The target is an ASCH domain-containing protein from Pseudomonadota: MIHRLKILPEYFEAVKQKVKRAEFRKNDRDFKVGDLLLLEEYDKTNNQYTGRFILVRITHVTDLADWAAGYVMLSIDNLSSGKALRVTKSNER

The starting binder is a nanobody, numbered sequentially along its chain: QLQLVESGGGLVQAGGSMRLSCAASRNIATALVGWHRQAPGKQRELVAKIYYDSIDYADSVKGRFTISRDNTKNTVYLQMNSLKVEDTAVYYCAAFDPAVLKKYWGQGTQVTVSS

Folding the sequences together gives this model.
């Protein structure tokens, strides 16, 4: 499974640099070991994706229901990262 | 190993303030850290947690309690203001370290709020 998740720019950079190696998320998608997360950088101020992304693999799922009901910590391993080139739509000519 | 040592508990009058400290035996900047409490005859409940810059509070303490972290001292704080008798409990510092997949608990510190 590939799960697409928004990530704020400050956390995106920490994951890209492998300083932040886990994601604390509500388990609303039945995350499993071996699943992929496509972390898409999202600028909340402008309500838009920046185009940057990181693909990570879930290596472990820790149940943290005793901390916050329905939440898990997802241990991750970086696979690749990139930036989508400018997406051309109505302005393409 | 990670050891967590709470301090700062004691007796305080209702309406008063108190600051709890949780000293960690090593750097915990990458860990989920939180304060839990257990009142007599009740289940342990999460009071506040911090993970990177993500901070959350139990509804019963919002606006009165503040969690903060000083990574240069490996210490997490709980500032408790406008204390109420119902805040009386043993307060525990807890951490989950995703690098080693282990949970750690302190021994607890008693907070008693008198009317």
């Amino acid at each position: 499974m590939i799960h697409r998740l928004k990530i704020l720019p400050e956390y995106f950079e920490a994951v890209k640099q492998k300083v932040k190696r886990a994601e604390f998320r509500k388990n609303d998608r039945d995350f499993k070991v071996g699943d992929l997360l496509l972390l898409e950088e999202y600028d909340k101020t402008n309500n838009q994706y920046t185009g940057r992304f990181i693909l990570v693999r879930i290596t472990h799922v820790t149940d943290l229901a005793d901390w916050a009901a329905g939440y898990v910590m997802l241990s991750i391993d970086n696979l690749s990262s990139g930036k989508a080139l400018r997406v051309t739509k109505s302005n393409e000519r | 190993q990670l050891q967590l040592v709470e301090s700062g508990g004691g007796l305080v009058q209702a309406g008063g303030s108190m600051r709890l400290s949780c000293a960690a035996s090593r750097n915990i900047a990458t860990a989920l850290v939180g304060w839990h409490r257990q009142a007599p005859g009740k289940q342990r409940e999460l009071v506040a947690k911090i993970y990177y810059d993500s901070i959350d509070y139990a509804d019963s303490v919002k606006g009165r309690f503040t969690i903060s972290r000083d990574n240069t001292k490996n210490t997490v704080y709980l500032q408790m203001n406008s204390l109420k008798v119902e805040d009386t409990a043993v307060y525990y510092c807890a951490a989950f370290d995703p690098a080693v997949l282990k949970k750690y608990w302190g021994q607890g510190t008693q907070v008693t709020v008198s009317s």

All structures and outcomes here are computed predictions, not measurements of binding.

## Trial 1

What happens when the binder takes L32F in CDR1 and Y52N in CDR2?

The pair is predicted to be severely damaging, so the starting design remains the current lead. Beforehand, L32 rests against target W67 and Y52 against target K20; afterward, the binder cannot be placed reliably. Crowding at 32 or loss of the ring at 52 could be responsible.

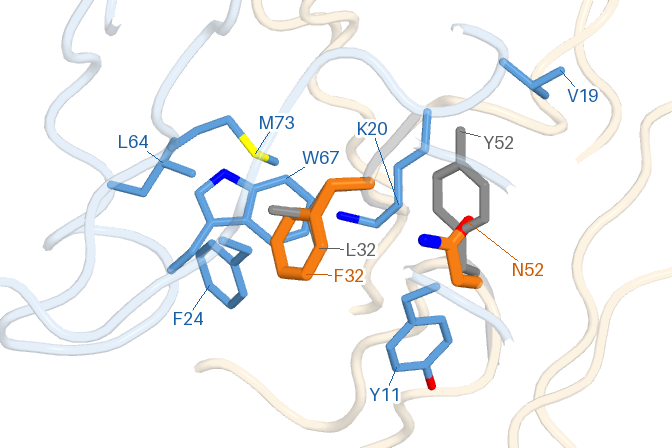
L32F and Y52N overlaid on the earlier pose near target K20, F24 and W67, with old side chains gray, new ones orange and target residues blue. Dashes in these pictures mark polar contacts in a single prediction; the text counts only contacts that most of the models share.

## Trial 2

How does L101S in CDR3 fare?

It is expected to reduce affinity and is dropped. Leucine lies against target H60, whereas serine only grazes H60 and T62. The small polar side chain probably covers too little of this target strand.

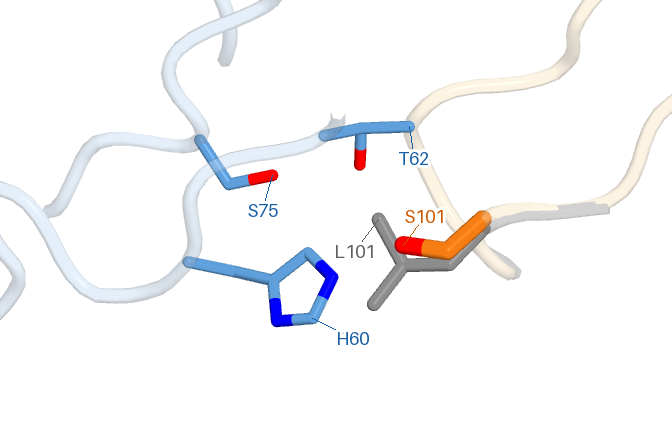
L101S beside target H60, T62 and S75.

## Trial 3

What comes of pairing Y51D in CDR2 with A94Y in CDR3?

The combination is predicted to be damaging and is not kept. Y51 hydrogen-bonds to the backbone of target A22 and packs against F24 and M73, while binder A94 meets target W67. The variant has no dependable pose. Aspartate may suit the nonpolar patch poorly, and tyrosine may overfill alanine's space.

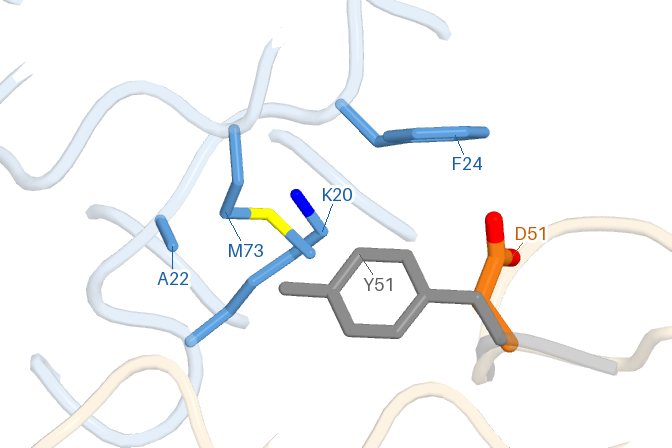
Y51D overlaid on the earlier pose near target K20, A22, F24 and M73.

## Trial 4

What does D53G do in CDR2?

This edit is predicted to be advantageous, and the variant becomes the current lead. Both residues only brush target Y11, but binder Y51 gains contact with target K20. Removing the side chain may let the loop settle more comfortably against the target.

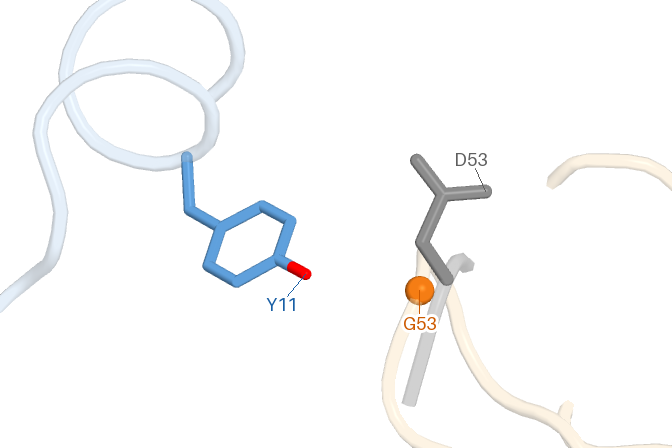
D53G beside target Y11.

## Trial 5

How does F96M in CDR3 compare?

It is expected to reduce affinity, so F96 stays. Phenylalanine sits against target T62, L64 and M73; methionine keeps T62 and M73 but trades L64 for W67. A flat, rigid ring seems to fill this largely nonpolar site better than a flexible chain.

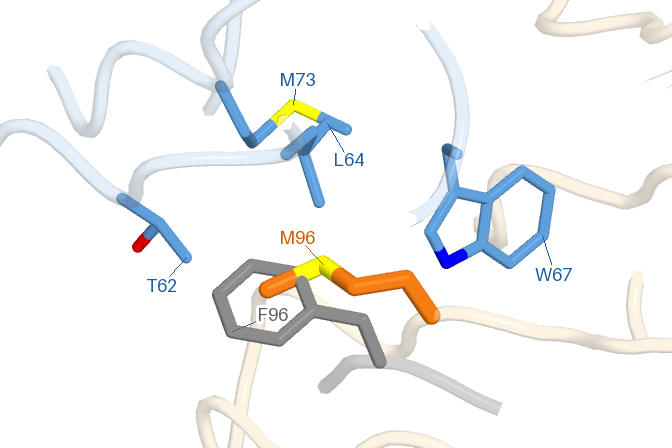
F96M among target T62, L64, W67 and M73.

## Trial 6

What follows from S54Q in CDR2 together with F96E?

The edits are expected to reduce affinity sharply and are discarded. S54 has no lasting target contact, whereas F96 covers target T62, L64 and M73. No trustworthy pose emerges for the variant. A charge in the ring's nonpolar site is the likelier cause, though the edits are not tested separately.

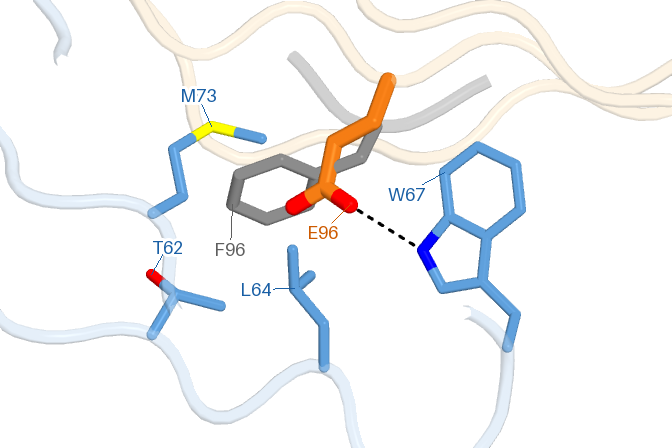
F96E with target T62, L64, W67 and M73.

## Trial 7

What is the effect of L101W?

It is predicted to be tolerated, with essentially no change, and the current lead keeps leucine. Tryptophan preserves the packing against target H60 and adds a hydrogen bond to target S75. There is apparently room for a large ring, but an extra hydrogen bond need not help when water can supply one too.

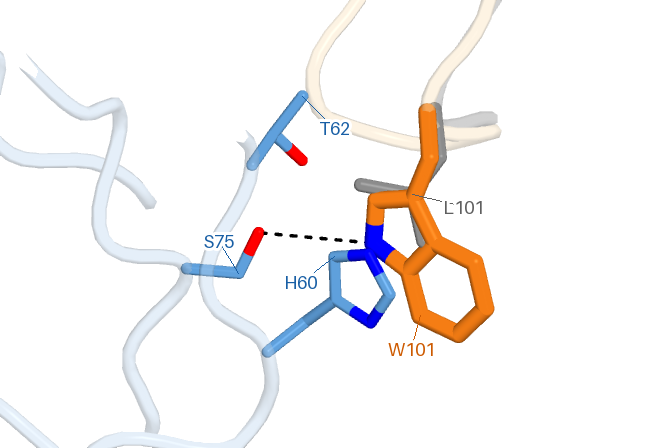
L101W beside target H60, T62 and S75.

## Trial 8

How do A99Q and L101Y behave together in CDR3?

They are predicted to be damaging, and neither is retained. Glutamine forms a hydrogen bond to target R21 where alanine has no steady partner, and tyrosine, like leucine, lies against target H60. Binder K103 also gains a hydrogen bond to the backbone of target D63. These contacts do not explain the decline.

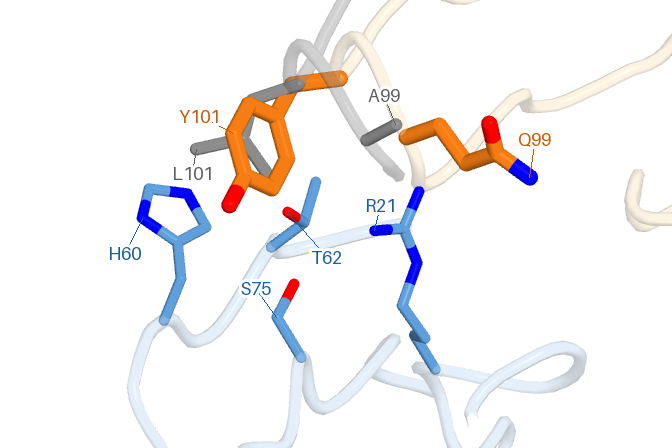
A99Q and L101Y near target R21, H60, T62 and S75.

## Trial 9

What if G34R in CDR1 accompanies F96R?

The result is predicted to be highly damaging, leaving the current lead unchanged. G34 just reaches target W67, and binder F96 rests on target T62, L64 and M73. With both arginines, the binder's placement is uncertain. Long, charged side chains plausibly fit this hydrophobic area badly, though either edit could dominate.

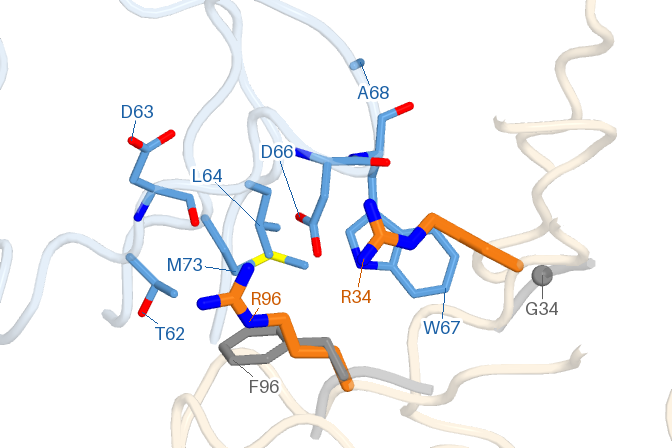
G34R and F96R overlaid on the earlier pose near target T62, L64, W67 and M73.

## Trial 10

Where do S54E and A99D take the design?

They are expected to enhance affinity, and both enter the current lead. Neither original residue has a stable target contact. Now D99 forms a salt bridge with target R21, while E54 lightly touches target Y11 and F24. The new charge pair is an appealing explanation, but its share of the gain is not isolated.

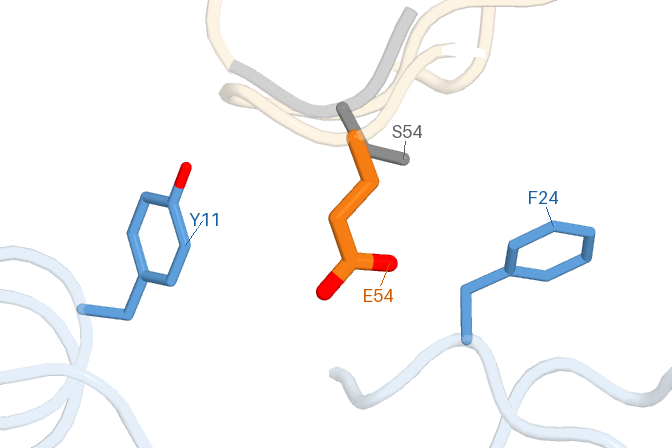
S54E beside target Y11 and F24.

## Trial 11

How does the binder respond to L32D?

The edit is predicted to be severely damaging and is rejected. In the current lead, L32 nestles against target F24 and W67; with aspartate, no reliable pose is found. Burying a carboxylate by these rings would probably strip away its water without offering a compensating charge.

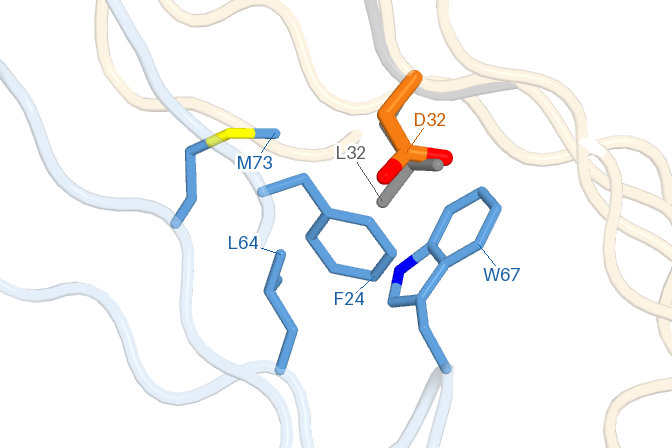
L32D overlaid on the earlier pose near target F24, L64, W67 and M73.

## Trial 12

What about the neighboring CDR1 edits L32Y and V33R?

Together they are expected to reduce affinity, so both are set aside. Y32 retains leucine's contacts with target F24 and W67, while R33 loses valine's faint touch on W67. Binder K49 shifts from W67 to target A68, and binder F96 and K103 pick up W67. This repacking may be less favorable, but cannot be assigned to either edit.

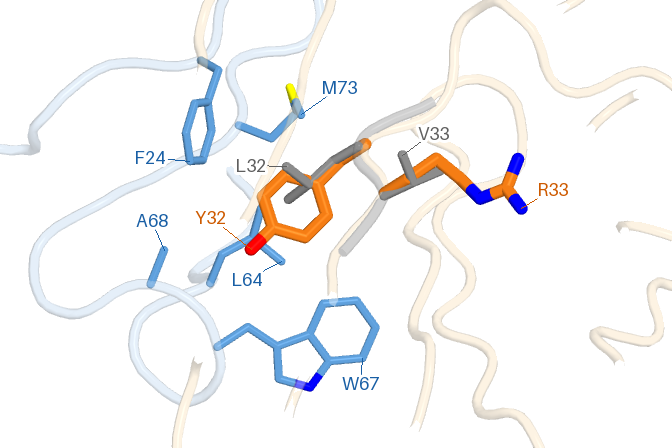
L32Y and V33R near target F24, W67 and A68.

## Trial 13

What happens when G53D restores the starting residue?

The reversal is predicted to be damaging, and glycine stays. In the current lead, the backbone of G53 hydrogen-bonds to target Y11. Aspartate keeps that bond and adds packing against Y11, so lost contact is not the explanation. As in trial 4, the loop may benefit from glycine's conformational freedom.

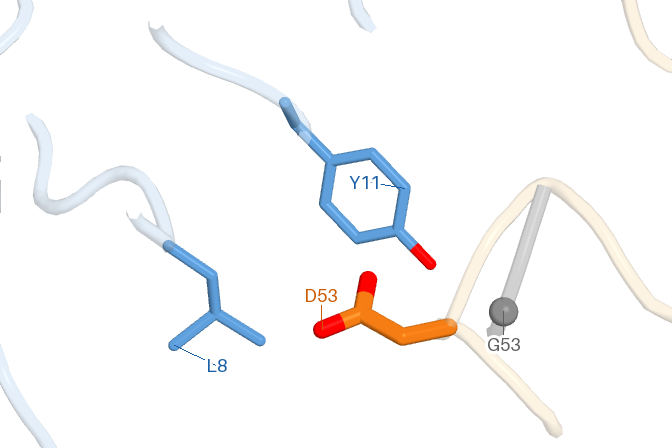
G53D beside target L8 and Y11.

## Trial 14

How does K49L in CDR2 turn out?

It is predicted to be tolerated, about level with the current lead, which retains lysine. Both side chains press against target F24 and W67, suggesting that lysine contributes through its hydrocarbon stem. Binder L49 and L46 also reach target A68, binder Y51 packs against target A22, and binder D56 hydrogen-bonds to target Y71, all without a net gain.

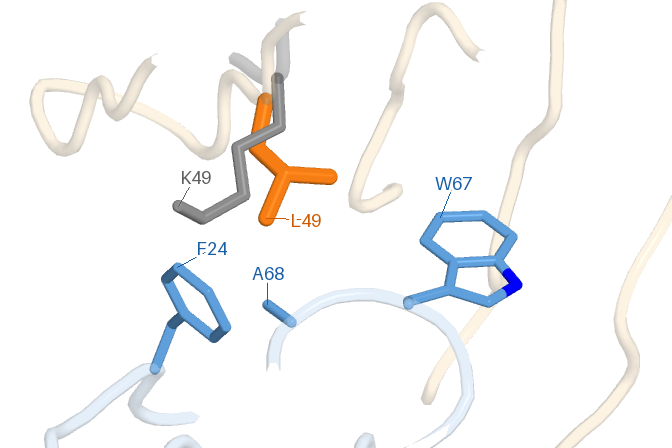
K49L beside target F24, W67 and A68.

## Trial 15

What do T30I in CDR1 and Y52W do together?

The pair is predicted to be advantageous and joins the current lead. Y52 contacts target Y11 and K20, whereas W52 spreads across target A14, V19 and K20. I30 keeps threonine's light touch on target V19 and also grazes R21. Tryptophan's broader face may cover this helix and loop better, although isoleucine could contribute too.

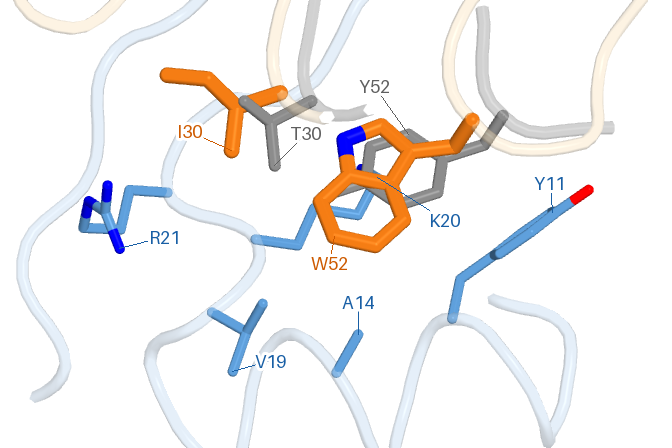
T30I and Y52W near target Y11, A14, V19, K20 and R21.

## Trial 16

What is the outcome of L32E?

It is expected to reduce affinity greatly, so leucine remains. L32 packs against target F24 and W67, but the glutamate variant cannot be positioned with confidence. Being longer than aspartate does not appear to make an acid any more welcome beside these aromatic rings.

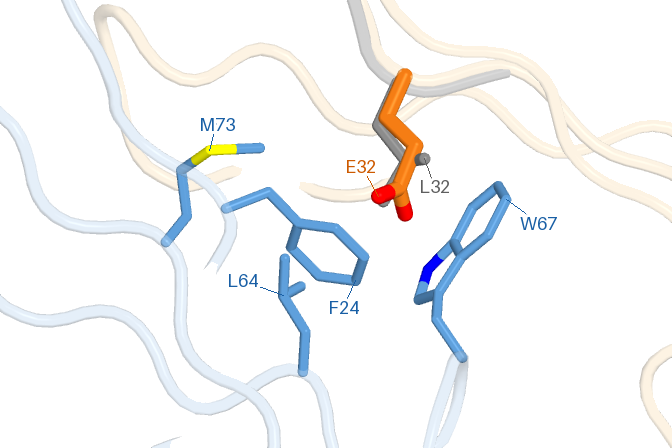
L32E overlaid on the earlier pose near target F24, L64, W67 and M73.

## Trial 17

How does G53S fare alongside F96V?

This pairing is predicted to be strongly damaging and is dropped. S53 rests more fully on target Y11 than glycine does. V96 keeps target L64 and gains W67, but gives up T62 and M73. Binder L32 and P98 now meet M73, binder E54 makes a backbone hydrogen bond to Y11, and binder K49 leaves W67. The additions probably cannot offset losing the ring, glycine's flexibility, or both.

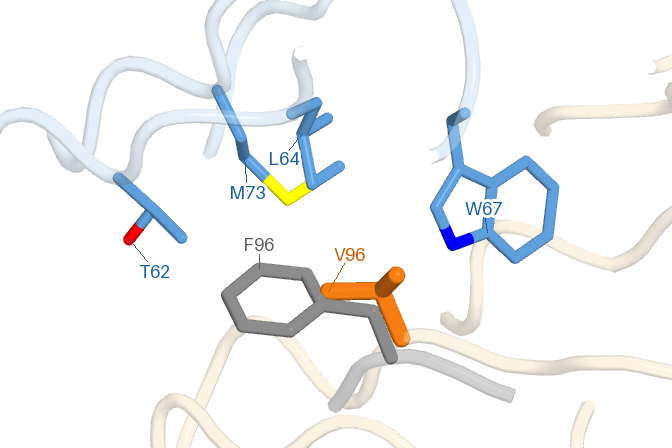
F96V among target T62, L64, W67 and M73.

## Trial 18

What results from G34Y with L101Q?

These edits are expected to reduce affinity substantially and are not adopted. Y34 packs against target W67, which glycine only brushes, while Q101 replaces packing against target H60 with a hydrogen bond. Binder L46 and K49 lose W67, binder K49 and D56 engage target Y71, and binder Y51 shifts its packing from target K20 to A22. Tyrosine may displace its neighbors, and glutamine may cover H60 less well.

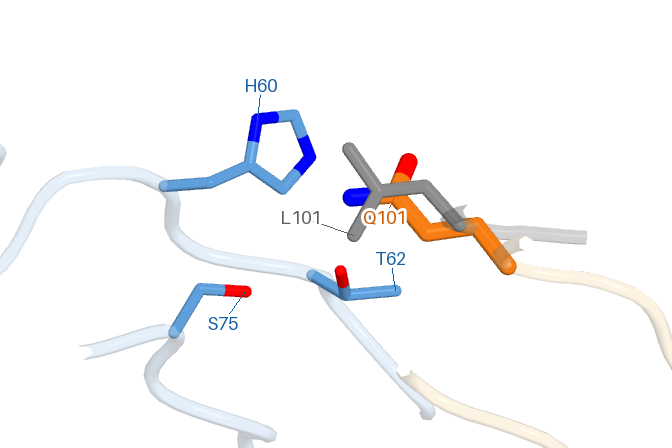
L101Q beside target H60, T62 and S75.

## The resulting design

The best design overall carries T30I, Y52W, D53G, S54E and A99D: QLQLVESGGGLVQAGGSMRLSCAASRNIAIALVGWHRQAPGKQRELVAKIYWGEIDYADSVKGRFTISRDNTKNTVYLQMNSLKVEDTAVYYCAAFDPDVLKKYWGQGTQVTVSS

Its interface is modelled with confidence, and together these edits are expected to enhance affinity greatly over the start.

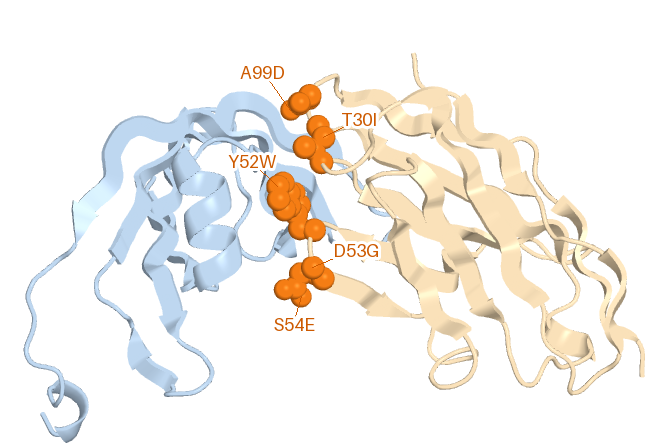
The whole final complex, with the target pale blue, the binder pale orange and side chains that differ from the start as orange spheres.

What does this target want from a binder?

The predictions favor a closely fitted nonpolar core. Binder L32, K49 and A94, with framework residues H36 and L46, surround target W67, and L32 and K49 also meet target F24. Leucine serves about as well as lysine at 49. Aromatic rings complete the core: binder F96 covers target T62, L64 and M73, while binder Y51 lies against target K20, F24 and M73 and hydrogen-bonds to the backbone of A22.

Around that core, they favor glycine at binder position 53 and a sizable hydrophobic residue, leucine or tryptophan, at 101 against target H60. The best design also places W52 across target A14, V19 and K20, and E54 against target Y11, though each is tested only with a partner edit. Salt bridges join binder D99 to target R21 and binder K103 to target D66.

The predictions disfavor acids at binder position 32, replacing the ring at 96, and shrinking 101 to serine. Paired edits also caution against bulk at 34 or 94, and against small polar residues at 51 or 52.